# An antibody Fv against an archaeal AbrB/MazE/SpoVT protein

A surface crowded with acidic and basic side chains poses a problem of placement: a charge that complements one residue may repel its neighbor, and nonpolar groups must find a seat between them. Such a site, built largely of strands, was presented by an AbrB/MazE/SpoVT family DNA-binding domain-containing protein from a Nitrososphaeria archaeon.

Target sequence: MEQAVSEVKIGRLLKKYWRVRVPRKFREGTSEALIEIEGERWLVELDKHGRVYIPVKLRPSIEKAKTIIIRREGSTIVLKPRPY

Starting Fv: VH: EVQLQESGPSLVKPSQTLSLTCSVTGDFTRYIIVSWIRKFPGNKLEYMGYIEHNGRTTYHPSLKSRISITRDTSKNQHYLQLSSVTTEDTATYYCANFGLRYWGEGTLVTVSA VL: DIVLTQSPATLSVTPGDSVSLSCRASQSVYSYLHWYQQKSHESPRLLIKYASTLASGIPSRFSGSGSGTDFTLSINSVETEDFGMYFCQQSLYSIYTFGGGTKLEIK

A model of the two together, with the target as the first chain:
């Protein structure tokens, strides 16, 4: 079965508010997500509006990326910053 | 830095359960995700699965009926069990971190009568 | 299932030659493709991460390129310690998958 993938640009608004809206197609049945940076995963929660708040300690790594890949992995949402 | 070391029996009889332990040391071992990988004779690598810090598991589809990955976070130990083994399960078994940067030394498990 | 197809299966060279190894993915993995070296009786060693980023401690004669489905590992002027197996691995989708490997051997 094909896994849906979405790509979100890391732009000015993301760098100002540090929130990423997860597309609705990935959110059903879960309120948590994993941010994957350099082979490690960090558990985060979605707010009631389907947004993930980027923890302060991960922001330097997110700033180096161009986009964030969002995909579903079983019942878990995974956010993967794309390094270029 | 993270160091990983596999341990367990090197010989298992067909139809029995293969059981291995991965011991993890380092400055951030409390929440490390450990992957299990095996290398068959003939140099083929297979990613077997992992367990998330919240207890959720992800397994290779061909192993899903026979595999169990568990952990004891207080001991920084992760466990692999593979039931109903055959000679085709003979391989070198590795544990590694999720990013596959840090690997254990590997342990050869031979399945033979 | 993401299948990674490596070619050639074996590459016989003389030290000093420059070589390229190929990895082709059955569908796009973006830049989530990594290269490993494995010598006899050793664990895999990460060489290149995210298609083109040299891993820490890896000599600059190693380089990687590509994105999407086609990826190349290049070794400029092969040294004797470079002989062994080379694997590609994708990390976009769980379960991770590995290519079948390329054996680099002395001619």
């Amino acid at each position: 079965m094909e896994q849906a993938v979405s790509e979100v640009k890391i732009g000015r608004l993301l760098k100002k508010y540090w929130r990423v809206r997860v597309p609705r197609k990935f959110r059903e049945g879960t309120s948590e997500a994993l941010i994957e940076i350099e082979g490690e995963r960090w558990l985060v929660e979605l707010d009631k509006h389907g947004r993930v708040y980027i923890p302060v300690k991960l922001r330097p790594s997110i700033e180096k990326a161009k986009t964030i890949i969002i995909r579903r992995e079983g019942s878990t949402i995974v956010l993967k910053p794309r390094p270029y | 830095e993270v160091q990983l070391q596999e341990s367990g029996p090197s010989l298992v009889k067909p139809s029995q359960t293969l059981s291995l332990t991965c011991s993890v040391t380092g400055d951030f071992t409390r929440y490390i995700i450990v992957s299990w990988i095996r290398k068959f004779p003939g140099n083929k690598l297979e990613y077997m699965g992992y367990i998330e810090h919240n207890g959720r598991t992800t397994y290779h589809p061909s192993l899903k009926s026979r595999i169990s990955i568990t952990r004891d976070t207080s001991k920084n130990q992760h466990y692999l069990q593979l039931s109903s083994v055959t000679t085709e399960d003979t391989a070198t078994y590795y544990c590694a971190n999720f990013g596959l940067r840090y690997w254990g030394e590997g342990t050869l498990v031979t399945v033979s009568a | 299932d993401i299948v990674l197809t490596q070619s050639p299966a074996t590459l016989s060279v003389t030290p000093g030659d420059s070589v390229s190894l190929s990895c082709r993915a059955s569908q796009s993995v973006y830049s989530y493709l990594h290269w490993y070296q494995q010598k006899s009786h050793e664990s895999p060693r990460l060489l290149i991460k995210y298609a083109s980023t040299l891993a820490s401690g890896i000599p600059s004669r190693f380089s990687g390129s590509g994105s999407g489905t086609d990826f190349t590992l290049s070794i400029n002027s092969v040294e004797t310690e470079d002989f062994g197996m080379y694997f590609c691995q994708q990390s976009l989708y769980s379960i991770y998958t590995f290519g079948g490997g390329t054996k680099l051997e002395i001619k």

All structures and statements about binding here came from calculation, not experiment. Binder residues carry H: or L: for the heavy or light chain, numbered sequentially along each; target residues have no prefix. Each mutant was compared with the baseline, the best design up to that point. The starting Fv had no reliably modelled position on the target.

## H:Y50→K

Predicted affinity was lower with H:Y50→K. A flexible cation replaced an aromatic ring in CDR-H2, but neither version docked convincingly, so no particular contact could be blamed.

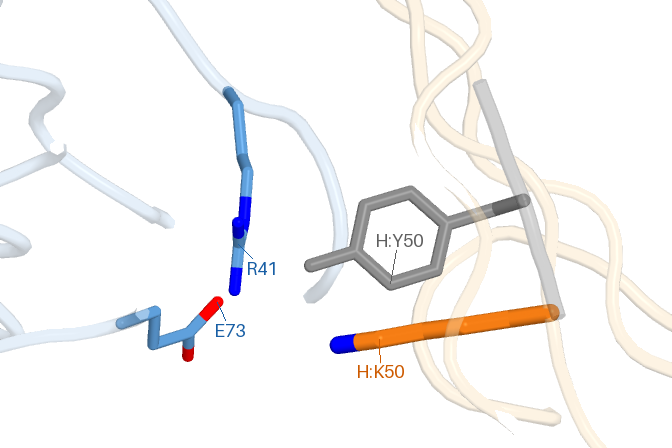
H:Y50→K near R41 and E73, with the old side chain in gray, the new one in orange and target residues in blue. Here and below, any dashes link polar atoms that lie close in one sampled model; some don't hold up in repeat predictions, and the text doesn't count them.

## L:Y30→G

L:Y30→G scored below the baseline. Glycine removed a large CDR-L1 side chain and would have loosened the backbone, though the uncertain pose left either explanation open.

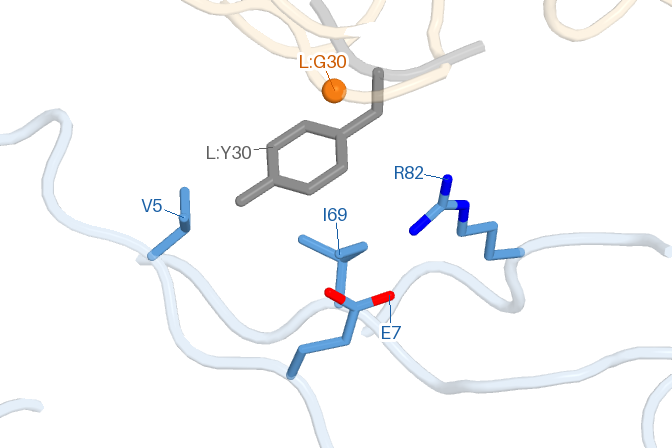
L:Y30→G with target residues V5, E7, I69 and R82.

## L:Y96→D

The substitution L:Y96→D was computed to be unfavorable. It traded a CDR-L3 ring for a small carboxylate, which is costly to bury, but no dependable contacts were available to test that idea.

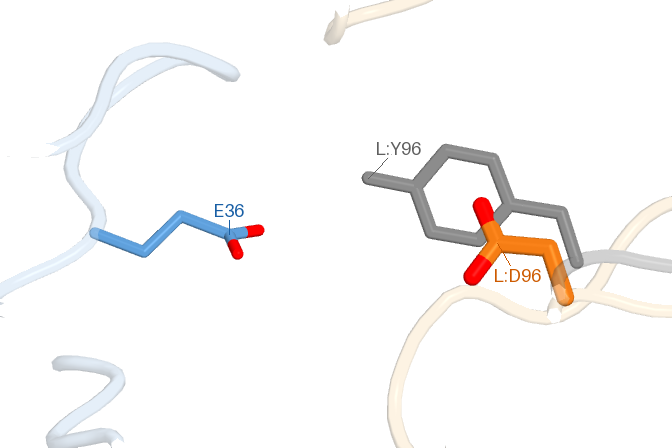
L:Y96→D shown with E36.

## L:S52→G

L:S52→G scored about level with the baseline and was not kept. Removing this small CDR-L2 side chain left the placement unresolved.

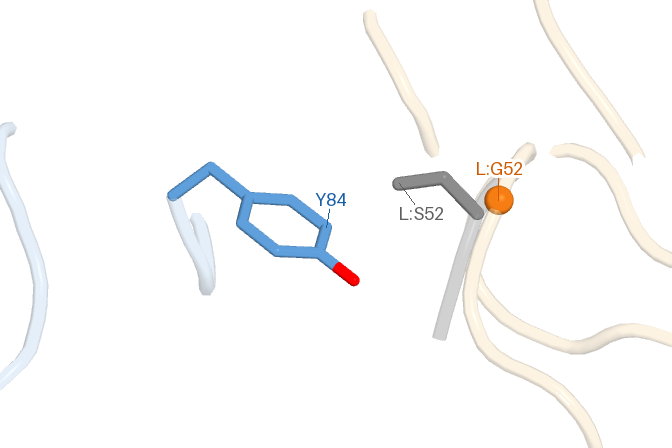
L:S52→G shown with Y84.

## L:Y30→Q

The modelled interaction got weaker with L:Y30→Q, and the pose stayed uncertain. Since both glutamine and glycine fell short of tyrosine, the ring itself may have mattered.

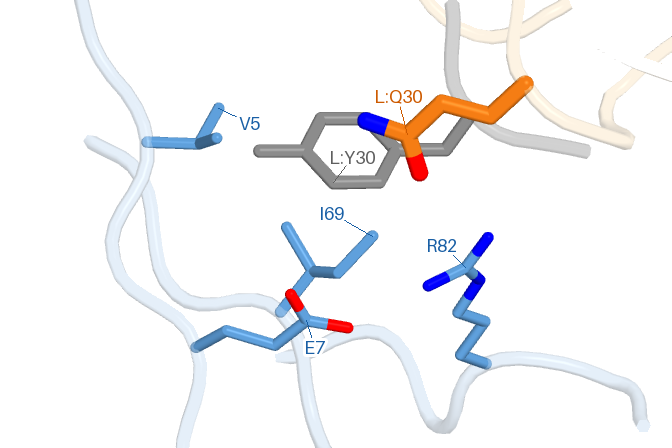
L:Y30→Q alongside V5, E7, I69 and R82.

## H:E52→G

H:E52→G lowered predicted affinity. CDR-H2 lost a negative charge and gained flexibility, but without a settled complex the effects could not be separated.

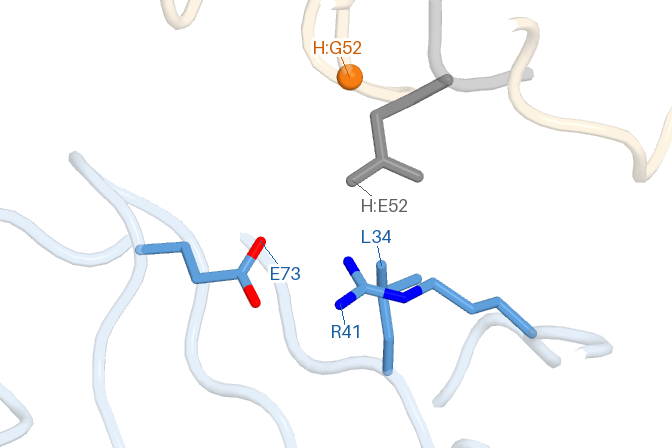
H:E52→G with L34, R41 and E73.

## L:S91→N

L:S91→N left the computed outcome essentially unchanged. The larger polar group in CDR-L3 brought no credible pose, and serine stayed.

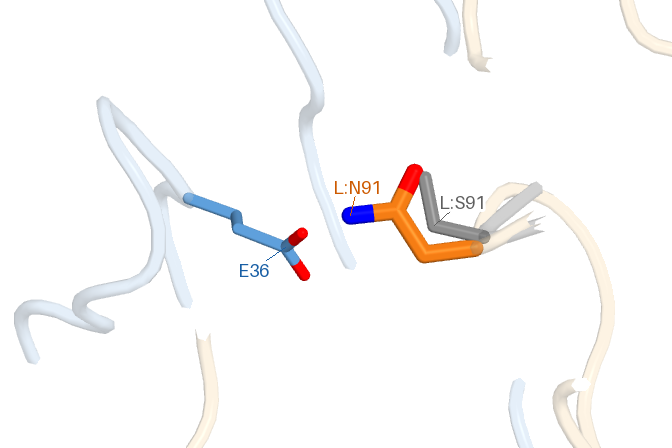
L:S91→N shown with E36.

## L:Y32→V

The L:Y32→V mutant scored below the baseline. A short, branched hydrocarbon was apparently a poor replacement for this CDR-L1 ring, although neither design gave trustworthy contacts.

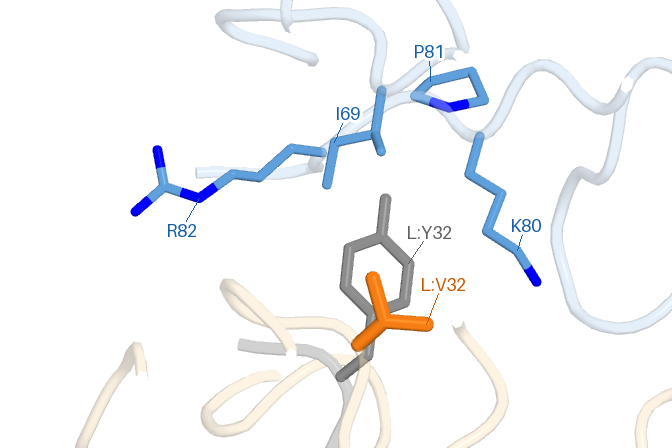
L:Y32→V with I69, K80, P81 and R82.

## H:R56→Y

Predicted affinity hardly moved with H:R56→Y. Exchanging a cation for an aromatic group in CDR-H2 left docking uncertain, and the starting Fv remained the baseline.

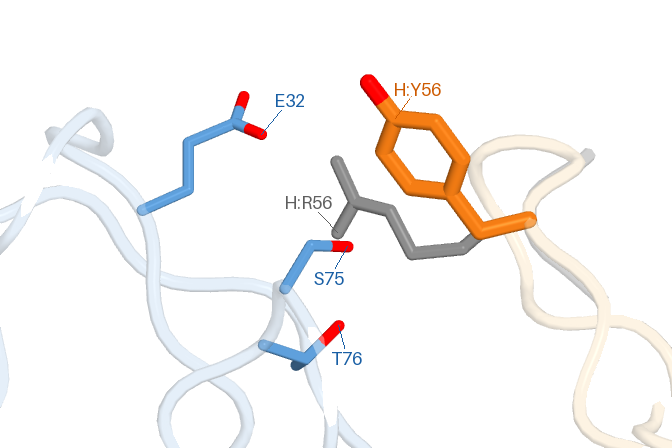
H:R56→Y alongside E32, S75 and T76.

## L:Y32→F

Predicted affinity was far higher with L:Y32→F, which became the baseline. Where the tyrosine design had no defined pose, the Fv now settled onto the target, with L:F32 packed against I69, K80 and R82.

Lysine and arginine have hydrocarbon stems that can join an isoleucine in cradling a ring. The tyrosine hydroxyl may have been hard to accommodate there, while valine presumably lacked the reach and flat face to fill the space.

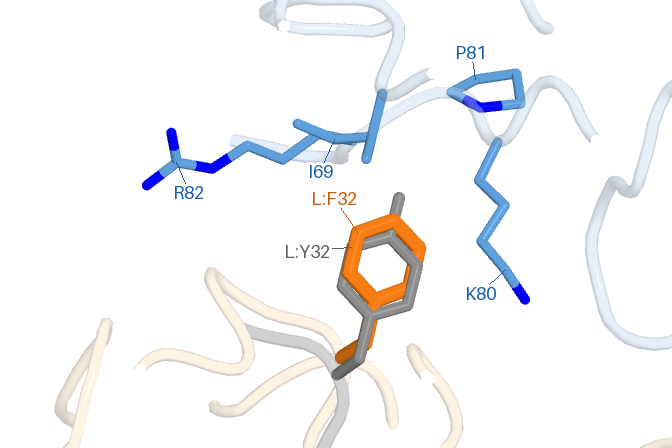
L:Y32→F among I69, K80, P81 and R82.

## H:F98→K

H:F98→K scored far below the new baseline. The CDR-H3 phenylalanine had rested on G39 and R41; lysine formed a salt bridge with E36 but brought its positive charge close to R41. H:R30 also lost its salt bridge to E40 and its hydrogen bond to the R41 backbone, and H:Y50 no longer hydrogen-bonded to R41. The new ion pair seemingly could not repay the repulsion and the disruption around it.

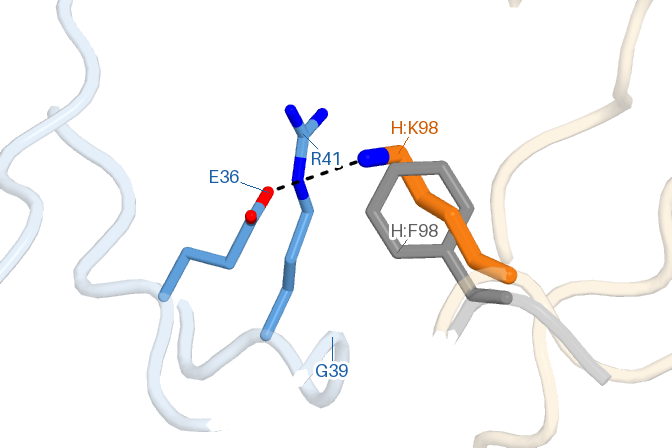
H:F98→K with E36, G39 and R41.

## H:E52→L

The modelled interaction got much weaker with H:E52→L. Glutamate had formed a salt bridge with R41, whereas leucine only grazed L34 and R41. H:F98 gained packing on E36 and H:G99 a backbone hydrogen bond with G39, but H:R30 lost its hold on E40, R41 and W42. Together with the glycine result, this suggested that the carboxylate helped position the heavy chain.

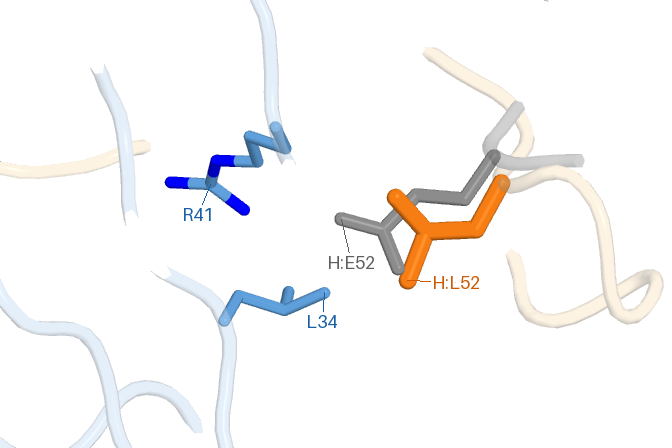
H:E52→L beside L34 and R41.

## L:S91→N

On the baseline containing L:F32, L:S91→N was computed to be unfavorable. Either residue hydrogen-bonded to K80 through its own backbone, so the amide added no contact, while L:Y50 lost its packing on E38. The extra bulk may have shifted nearby residues, a cost that the earlier, undocked design would not have revealed.

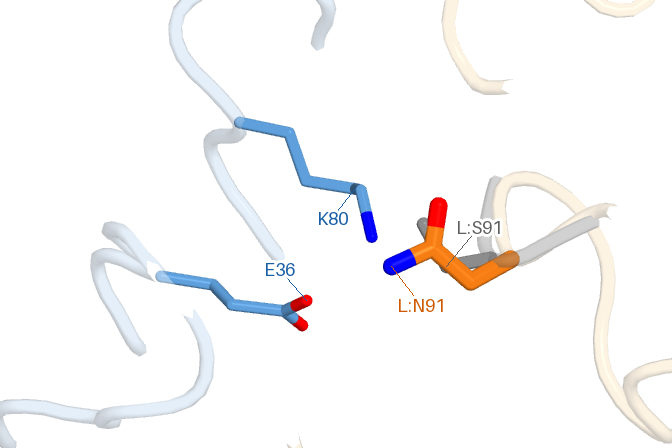
L:S91→N with E36 and K80.

## L:L92→P

Predicted affinity fell sharply with L:L92→P. Leucine in CDR-L3 had packed against R71 and K80; with proline, the complex no longer had a reliable pose. Proline both shortens the nonpolar reach and constrains the backbone, here next to the L:S91 hydrogen bond, and either effect could have contributed.

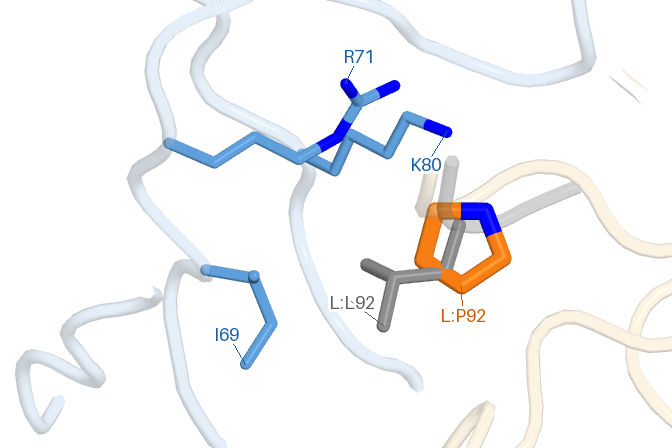
L:L92→P alongside I69, R71 and K80.

## L:S31→R

L:S31→R scored below the baseline. The CDR-L1 serine had only brushed R82 and P83, while arginine packed on P83 and Y84 and hydrogen-bonded to the Y84 backbone. However, neighboring L:Y30 lost its packing on V5 and E7. The long side chain appeared to win its contacts at the expense of more useful ones.

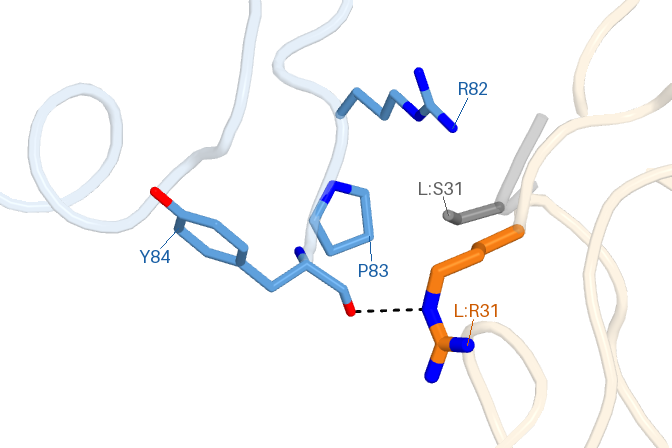
L:S31→R with R82, P83 and Y84.

## H:R30→Y

The substitution H:R30→Y weakened the modelled interaction. This CDR-H1 arginine had paired with E40, hydrogen-bonded to the R41 backbone and lain against W42. Tyrosine made no lasting contact, suggesting that a ring could not stand in for a long, flexible cation.

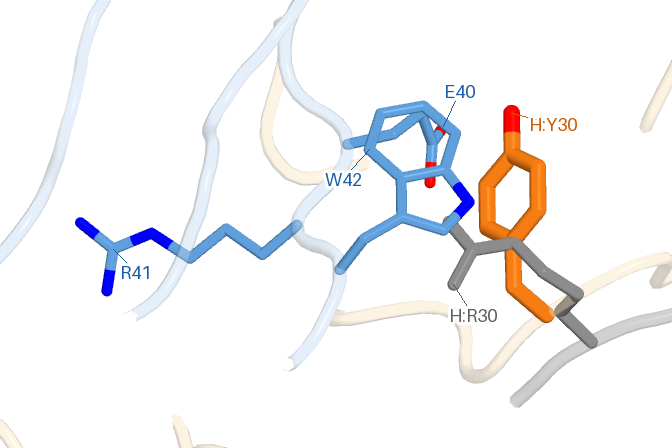
H:R30→Y with E40, R41 and W42.

## L:S31→N

Predicted affinity was higher with L:S31→N, and the substitution was kept. In place of serine's glancing contacts, asparagine packed on R82 and hydrogen-bonded to the P83 backbone, while L:Y30 remained against V5 and E7. A compact amide seemed long enough to reach the target without the disturbance seen with arginine.

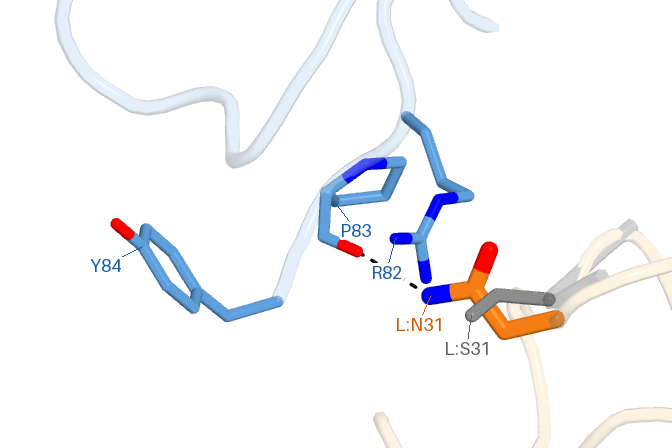
L:S31→N beside R82, P83 and Y84.

## The resulting Fv and the preferences of the site

The best design combined L:Y32→F with L:S31→N. It scored far above the starting Fv and had a confidently modelled interface.

Final Fv: VH: EVQLQESGPSLVKPSQTLSLTCSVTGDFTRYIIVSWIRKFPGNKLEYMGYIEHNGRTTYHPSLKSRISITRDTSKNQHYLQLSSVTTEDTATYYCANFGLRYWGEGTLVTVSA VL: DIVLTQSPATLSVTPGDSVSLSCRASQSVYNFLHWYQQKSHESPRLLIKYASTLASGIPSRFSGSGSGTDFTLSINSVETEDFGMYFCQQSLYSIYTFGGGTKLEIK

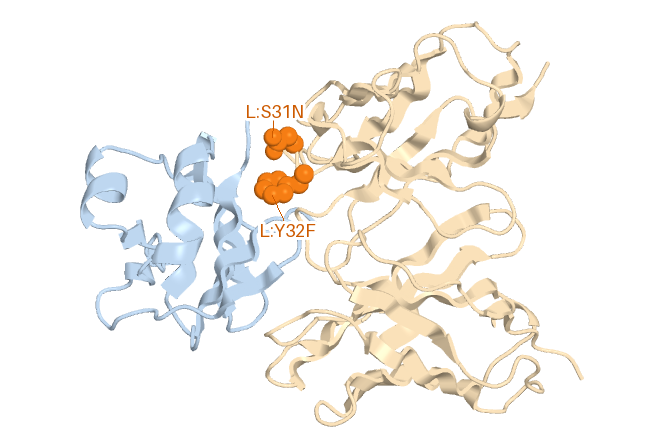
The whole final complex, with the target in pale blue, the binder in pale orange and side chains that differ from the start as orange spheres.

On the light chain, the predictions favored packing against nonpolar residues and the stems of basic ones. This meant a ring without a hydroxyl at L:32 for I69, K80 and R82, leucine at L:92 for R71 and K80, and tyrosine at L:30 for V5, E7, I69 and R82. Modest polar residues suited the positions beside them: asparagine at L:31 to reach the P83 backbone, and serine at L:91, whose backbone engaged K80.

On the heavy chain, they favored complementing E40 and R41. Arginine at H:30 paired with E40, while R41 was met by a carboxylate at H:52, a hydrogen-bonding tyrosine at H:50 and a phenyl ring at H:98. Other modelled contacts, including L:K49 with E38 and H:N54 with E32, went untested.

The predictions argued against a cation at H:98 beside R41, loss of the charge at H:30 or H:52, proline at L:92, and removal of the rings at L:30, L:32 or L:96. They also disfavored arginine at L:31 and asparagine at L:91, where added bulk came with lost packing elsewhere.